Student: A tryptophan stands out in this site, where a target helix gives way to a glycine-rich loop. What are we binding?

Tutor: An OmpR/PhoB-type domain-containing protein from the Terrabacteria group. Every complex we discuss is a computer model, and every binding outcome is a prediction drawn from it.

Student: Here is the target: MTFKDLTLNLATYQATVGSAPIDLTYMEYELLRFFVTNSGRVWSREQLLSRVWGYDYFGGARTVDVHVRRLRAKLGEERASWIATVRSVGYRFG

And here is the starting minibinder: SPLAEEIRRIRRRFREILSSELEAIREAYRDAGPEGAEAARREFERARRWLQRLQRREIRRLEAAQ

Co-folded model of the target and the binder:
């Protein structure tokens, strides 16, 4: 699975940008995979919770924001803009 | 045994996932004060229960494939 120079290895849960590996936690990987699979679509934090953490997860939406911040940092400054904040709505990838 | 080894690997993975999720919750509520501390504790319990359900499901799936 690829987006620009991002590659996700679905068998190993490994991610690379260019040829450089990114060390993602399980939920960071799952969130990034969901974003790449749904490029261009806008998702609320509540939608991301139910789609990525699961429909029976009742955690707070603040956790989504933490994971987005961590993903942006791990993608690096040049690629952080791939995850866009849509103010008052949520997040979009692409 | 190979099955027992796989189950141990699954349990270790879920402990790591839980640890990282607890850190994310702690970070999300870092500046929320006493009311936020209570919300964080509730979220810790929900995250633990959720991950326990996922772990049990994965182990059952592995056992069924034997």
């Amino acid at each position: 699975m690829t987006f620009k120079d991002l590659t996700l290895n679905l068998a190993t849960y490994q991610a690379t940008v260019g040829s450089a590996p990114i060390d993602l936690t399980y939920m960071e990987y799952e969130l990034l995979r969901f974003f790449v699979t749904n490029s261009g679509r806008v998702w609320s934090r509540e939608q991301l919770l139910s789609r990525v953490w699961g429909y029976d997860y009742f955690g707070g939406a603040r956790t989504v924001d933490v994971h987005v911040r961590r993903l942006r940092a791990k993608l690096g400054e040049e690629r952080a803009s791939w995850i866009a904040t849509v103010r008052s709505v949520g997040y979009r990838f692409g | 045994s190979p099955l027992a080894e796989e189950i141990r690997r699954i349990r270790r993975r879920f402990r790591e996932i839980l640890s990282s999720e607890l850190e994310a919750i702690r970070e999300a509520y870092r500046d929320a004060g006493p009311e936020g501390a209570e919300a964080a504790r509730r979220e810790f319990e929900r995250a633990r229960r959720w991950l326990q359900r996922l772990q049990r499901r994965e182990i059952r799936r592995l056992e069924a494939a034997q």

How do they meet?

Tutor: The binder's first helix runs past target T25, Y26 and M27, then H67, V66, R69, R70 and R62. Its second helix faces that tryptophan, target W53, and the loop from D56 to G60.

Student: Taking the starting binder as our baseline, what does A24V do?

Tutor: Predicted binding is improved. In the first helix, alanine only grazes target T63, V66, H67 and R70, whereas valine packs against them, probably filling spare room. A24V joins the baseline.

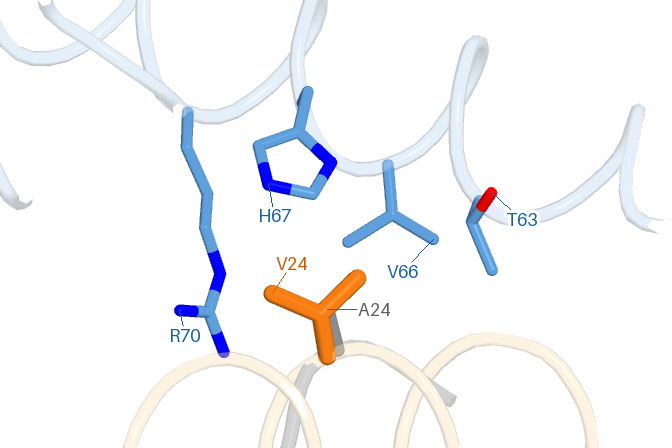
A24V beside target T63, V66, H67 and R70, with the old side chain gray, the new one orange and target residues blue. The close-ups each come from a single predicted structure, whose polar contacts are dashed; the text follows the consensus of the predictions, so the two can differ.

Student: What about E43D, in the second helix?

Tutor: The predicted effect is negative. Aspartate keeps glutamate's hydrogen bond to the target G60 backbone, and binder I25 gains packing on target T63, so the contacts don't explain the loss.

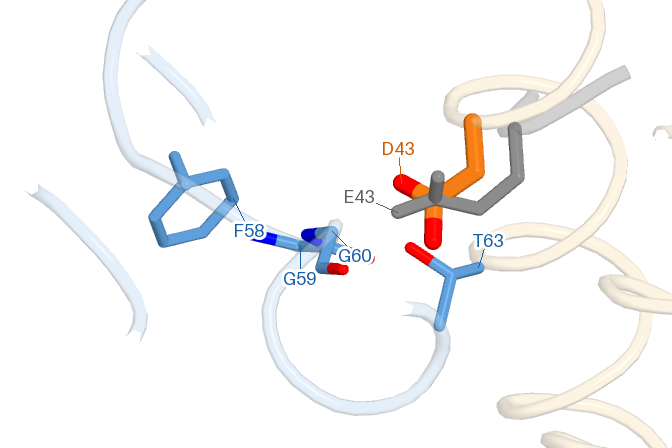
E43D with target F58, G59, G60 and T63.

Student: And R13M/Y29G, in the first helix?

Tutor: That brings a large predicted loss, with no reliable pose. In the baseline, R13 brushes target Y26 and Y29 rests against target R62. Glycine removes the ring and may loosen the helix, but either mutation could be responsible.

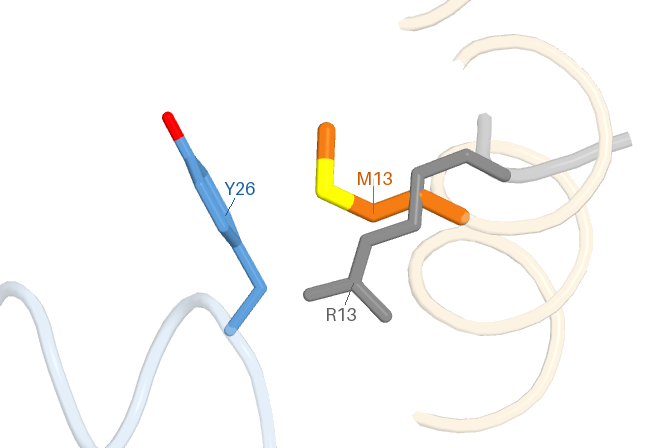
R13M with target Y26.

Student: How does E23V/I25D fare?

Tutor: Predicted binding is sharply reduced, and the binder's placement becomes uncertain. Before, E23 lightly touches target R70 and I25 target T63. Removing an acid near arginine could hurt, as could charging a hydrophobic position, and this design cannot separate the two.

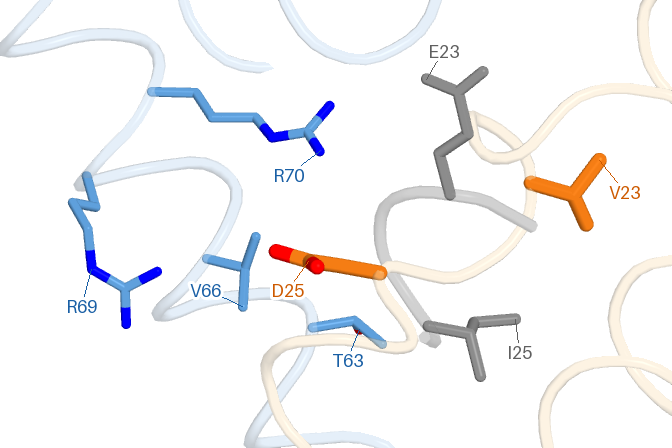
E23V/I25D laid onto the earlier design's pose, with target T63, V66, R69 and R70.

Student: What happens with E21S?

Tutor: It is predicted to weaken binding. This first-helix glutamate lies against target M27 and hydrogen-bonds to target W53 and H67. Serine, presumably too short, holds no steady contact, and a new hydrogen bond from binder E43 to target T63 apparently doesn't compensate.

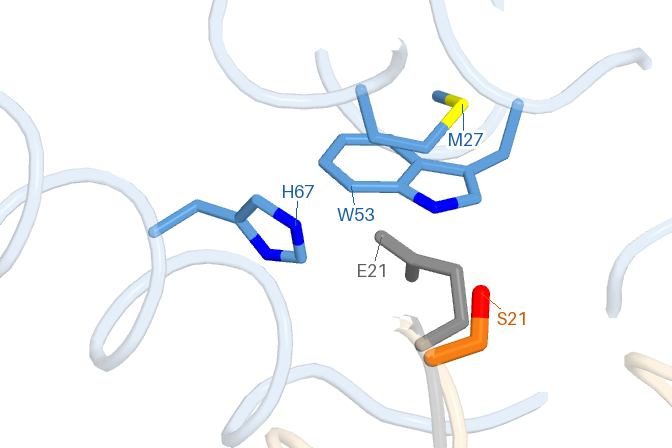
E21S with target M27, W53 and H67.

Student: And I25L?

Tutor: It is predicted to be strongly deleterious, leaving no dependable pose. Isoleucine only skims target T63, so that contact explains little. Leucine branches farther from the backbone, which might alter how the binder's helices fit together.

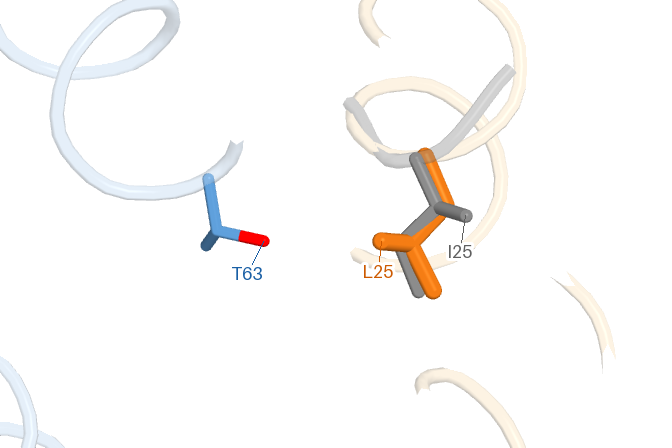
I25L with target T63.

Student: What does E21A give?

Tutor: A large predicted loss, and the model cannot place the binder with confidence. A methyl group cannot replace glutamate's hydrogen bonds to target W53 and H67, and it offers target M27 less surface.

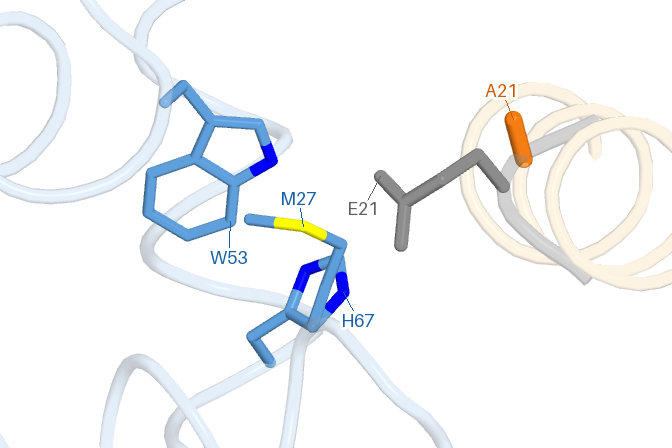
E21A with target M27, W53 and H67.

Student: How about E43R?

Tutor: The predicted effect is strongly negative. Arginine lies against target G59 but lacks the hydrogen bond to the G60 backbone. Binder A47 and W50 pick up target F58, while binder V24 loses target R70. Since aspartate also falls short, both length and charge may matter here.

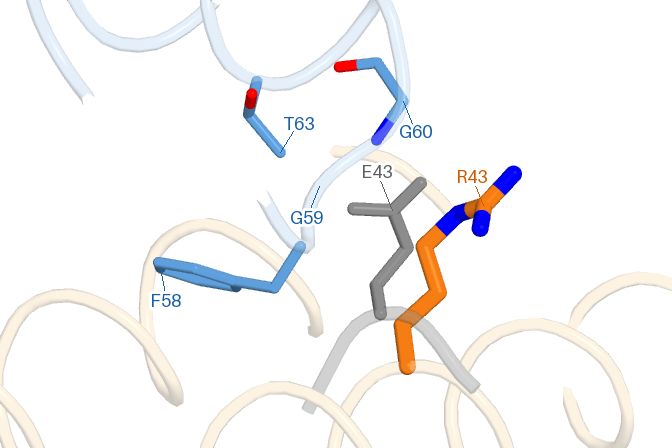
E43R with target F58, G59, G60 and T63.

Student: And the same swap at E63R?

Tutor: Predicted binding is essentially unchanged. Neither residue, late in the second helix, holds a steady target contact, which probably explains the tolerance. Binder E43 adds packing on target G60, but the baseline still carries only A24V.

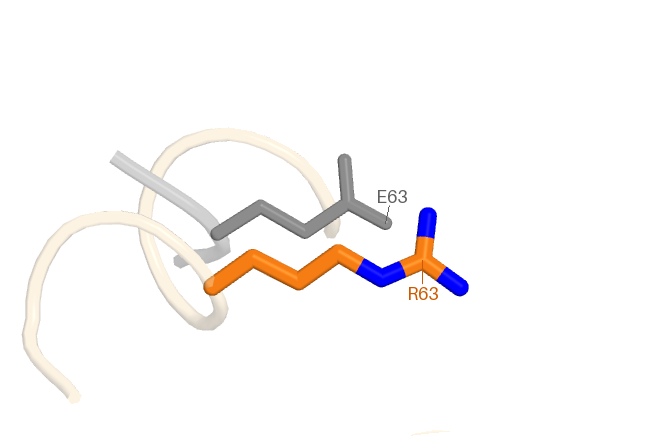
E63R, with no target residue close enough to be drawn.

Student: What does R46I do?

Tutor: It yields a predicted gain. In the baseline this second-helix arginine leans on target Y55, while isoleucine settles against target F58 and G59. A compact hydrophobic side chain plausibly suits an aromatic ring and the exposed backbone of a glycine. The baseline becomes A24V/R46I.

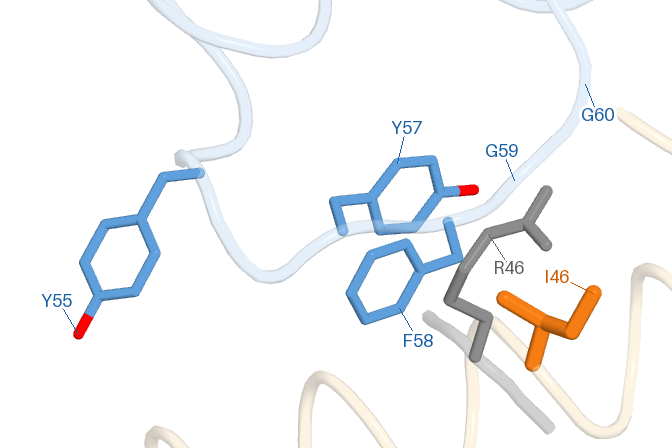
R46I with target Y55, Y57, F58, G59 and G60.

Student: And I46D from there?

Tutor: Predicted binding is reduced. Aspartate still meets target F58 but loses G59, although binder R53 gains packing on target D56. With both charged residues trailing isoleucine, the position seems to prefer nonpolar packing.

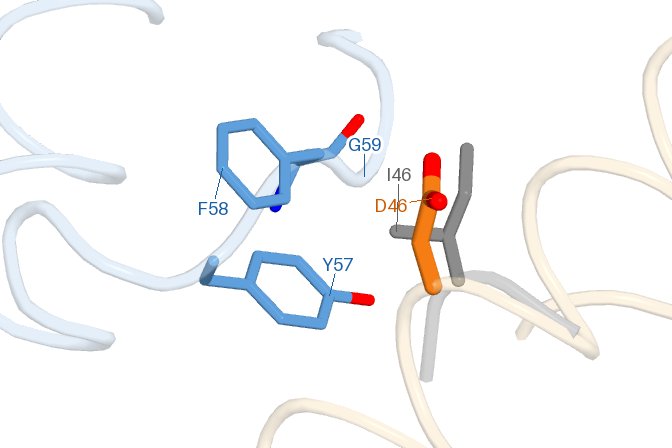
I46D with target Y57, F58 and G59.

Student: What about E21D?

Tutor: It is predicted to weaken binding greatly, and no trustworthy pose emerges. The charge stays, but the side chain is a carbon shorter. Taken with serine and alanine, this suggests that glutamate's reach is needed to lie along target M27 and bond to target W53 and H67.

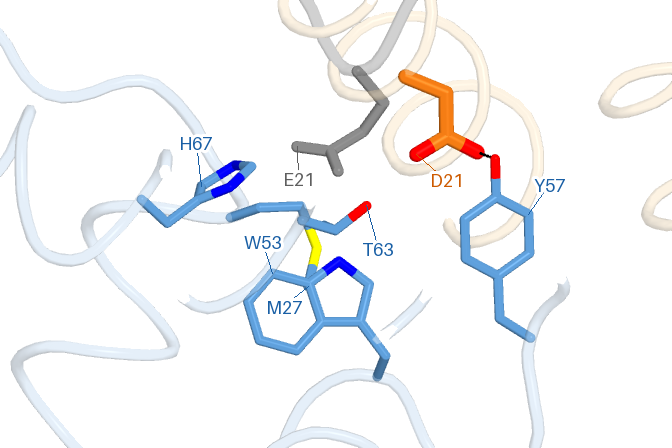
E21D with target M27, W53, Y57, T63 and H67.

Student: How does W50Y turn out?

Tutor: As a large predicted loss. This second-helix tryptophan packs against target M27, W53 and Y57 and hydrogen-bonds to the W53 backbone. Tyrosine instead bonds to the target V52 backbone and touches W53 and G54. Nearby, binder E43 trades target G59 for Y57, binder I46 trades target F58 for Y55, and binder R53 loses a hydrogen bond to the target D56 backbone. The smaller ring seems unable to span the same patch.

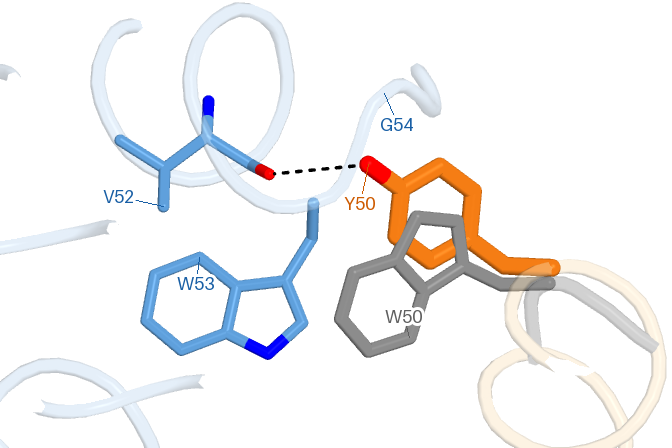
W50Y with target V52, W53 and G54, the old binder laid onto the new pose.

Student: And A32L/A39R?

Tutor: Together they are predicted to be beneficial. Neither alanine has a steady target contact. L32, in the binder's loop, just reaches target R62, and R39, in the second helix, holds no contact. So light a touch hardly explains the gain, and neither mutation can be credited alone. Both enter the baseline.

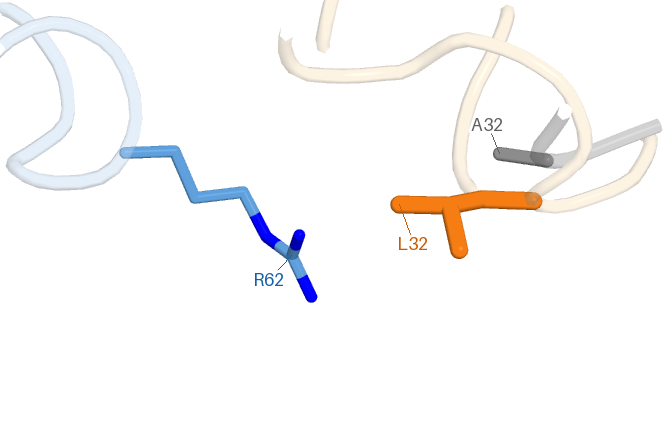
A32L with target R62.

Student: What comes of E21V/W50F?

Tutor: Predicted binding is much reduced, and the binder shifts. Valine merely brushes target M27 and gives up the hydrogen bond to H67. Phenylalanine touches target W53 and G54, losing M27, Y57 and the backbone hydrogen bond. Binder E43 lets go of target G59 and G60, and binder I46 of target F58, though binder E23 gains a salt bridge to target R70. Both positions are sensitive on their own, so both mutations may contribute.

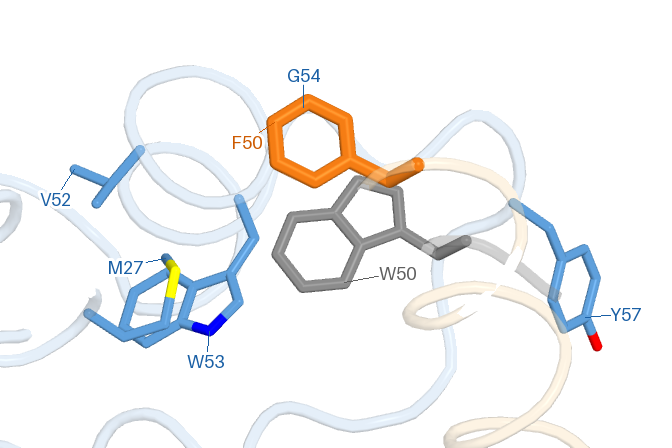
W50F with target M27, V52, W53, G54 and Y57.

Student: What about L32Q?

Tutor: Its predicted effect is strongly negative, with no convincing pose. Leucine's faint contact with target R62 doesn't account for so much. A polar amide might unsettle the binder's loop, but that is a guess.

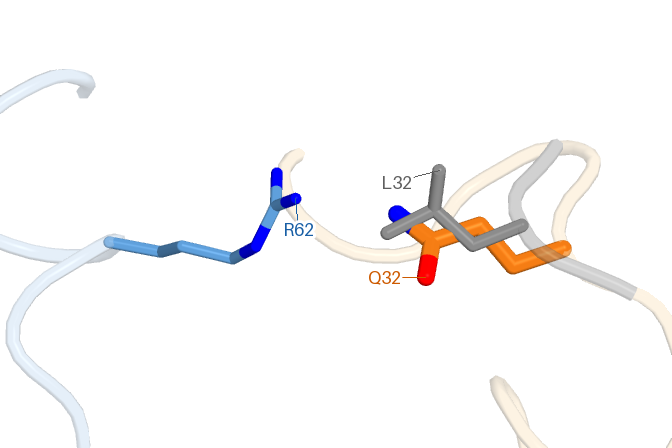
L32Q laid onto the earlier design's pose, with target R62.

Student: Which design is best overall?

Tutor: A24V/A32L/A39R/R46I, with a confidently modeled interface and predicted binding greatly improved over the start: SPLAEEIRRIRRRFREILSSELEVIREAYRDLGPEGAERARREFEIARRWLQRLQRREIRRLEAAQ

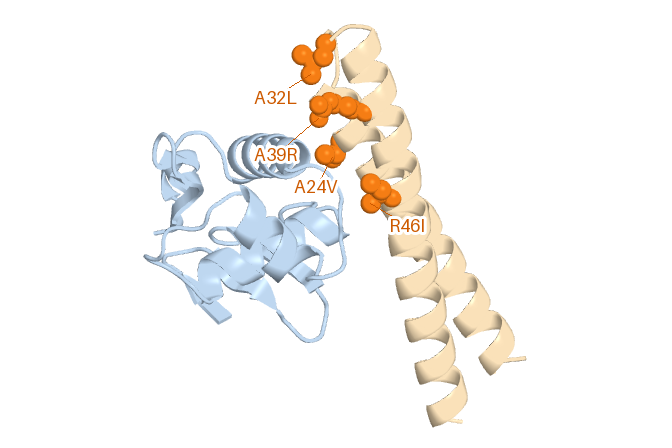
The whole final complex, with the target pale blue, the binder pale orange and side chains that differ from the start as orange spheres.

Student: So what does this target want from a binder?

Tutor: The predictions favor a full-length glutamate at binder position 21, reaching target M27 and H67, and tryptophan at 50, spanning target M27, W53 and Y57. They favor compact hydrophobic packing, with valine at 24 against target T63, V66, H67 and R70, and isoleucine at 46 against target Y57, F58 and G59. Glutamate suits position 43, by the target G60 backbone.

The model also keeps salt bridges from binder E27 to target R69 and R70 and from binder R53 to target D56. Binder I17 packs on target Y26, S20 on T25, and A28 and Y29 on R62, though none of these positions is tested alone.

The predictions argue against shortening E21 or E43, shrinking the ring at 50, or placing arginine at 43 or a charge at 46. They also favor keeping I25 and L32, where changes bring large predicted losses even though both scarcely touch the target.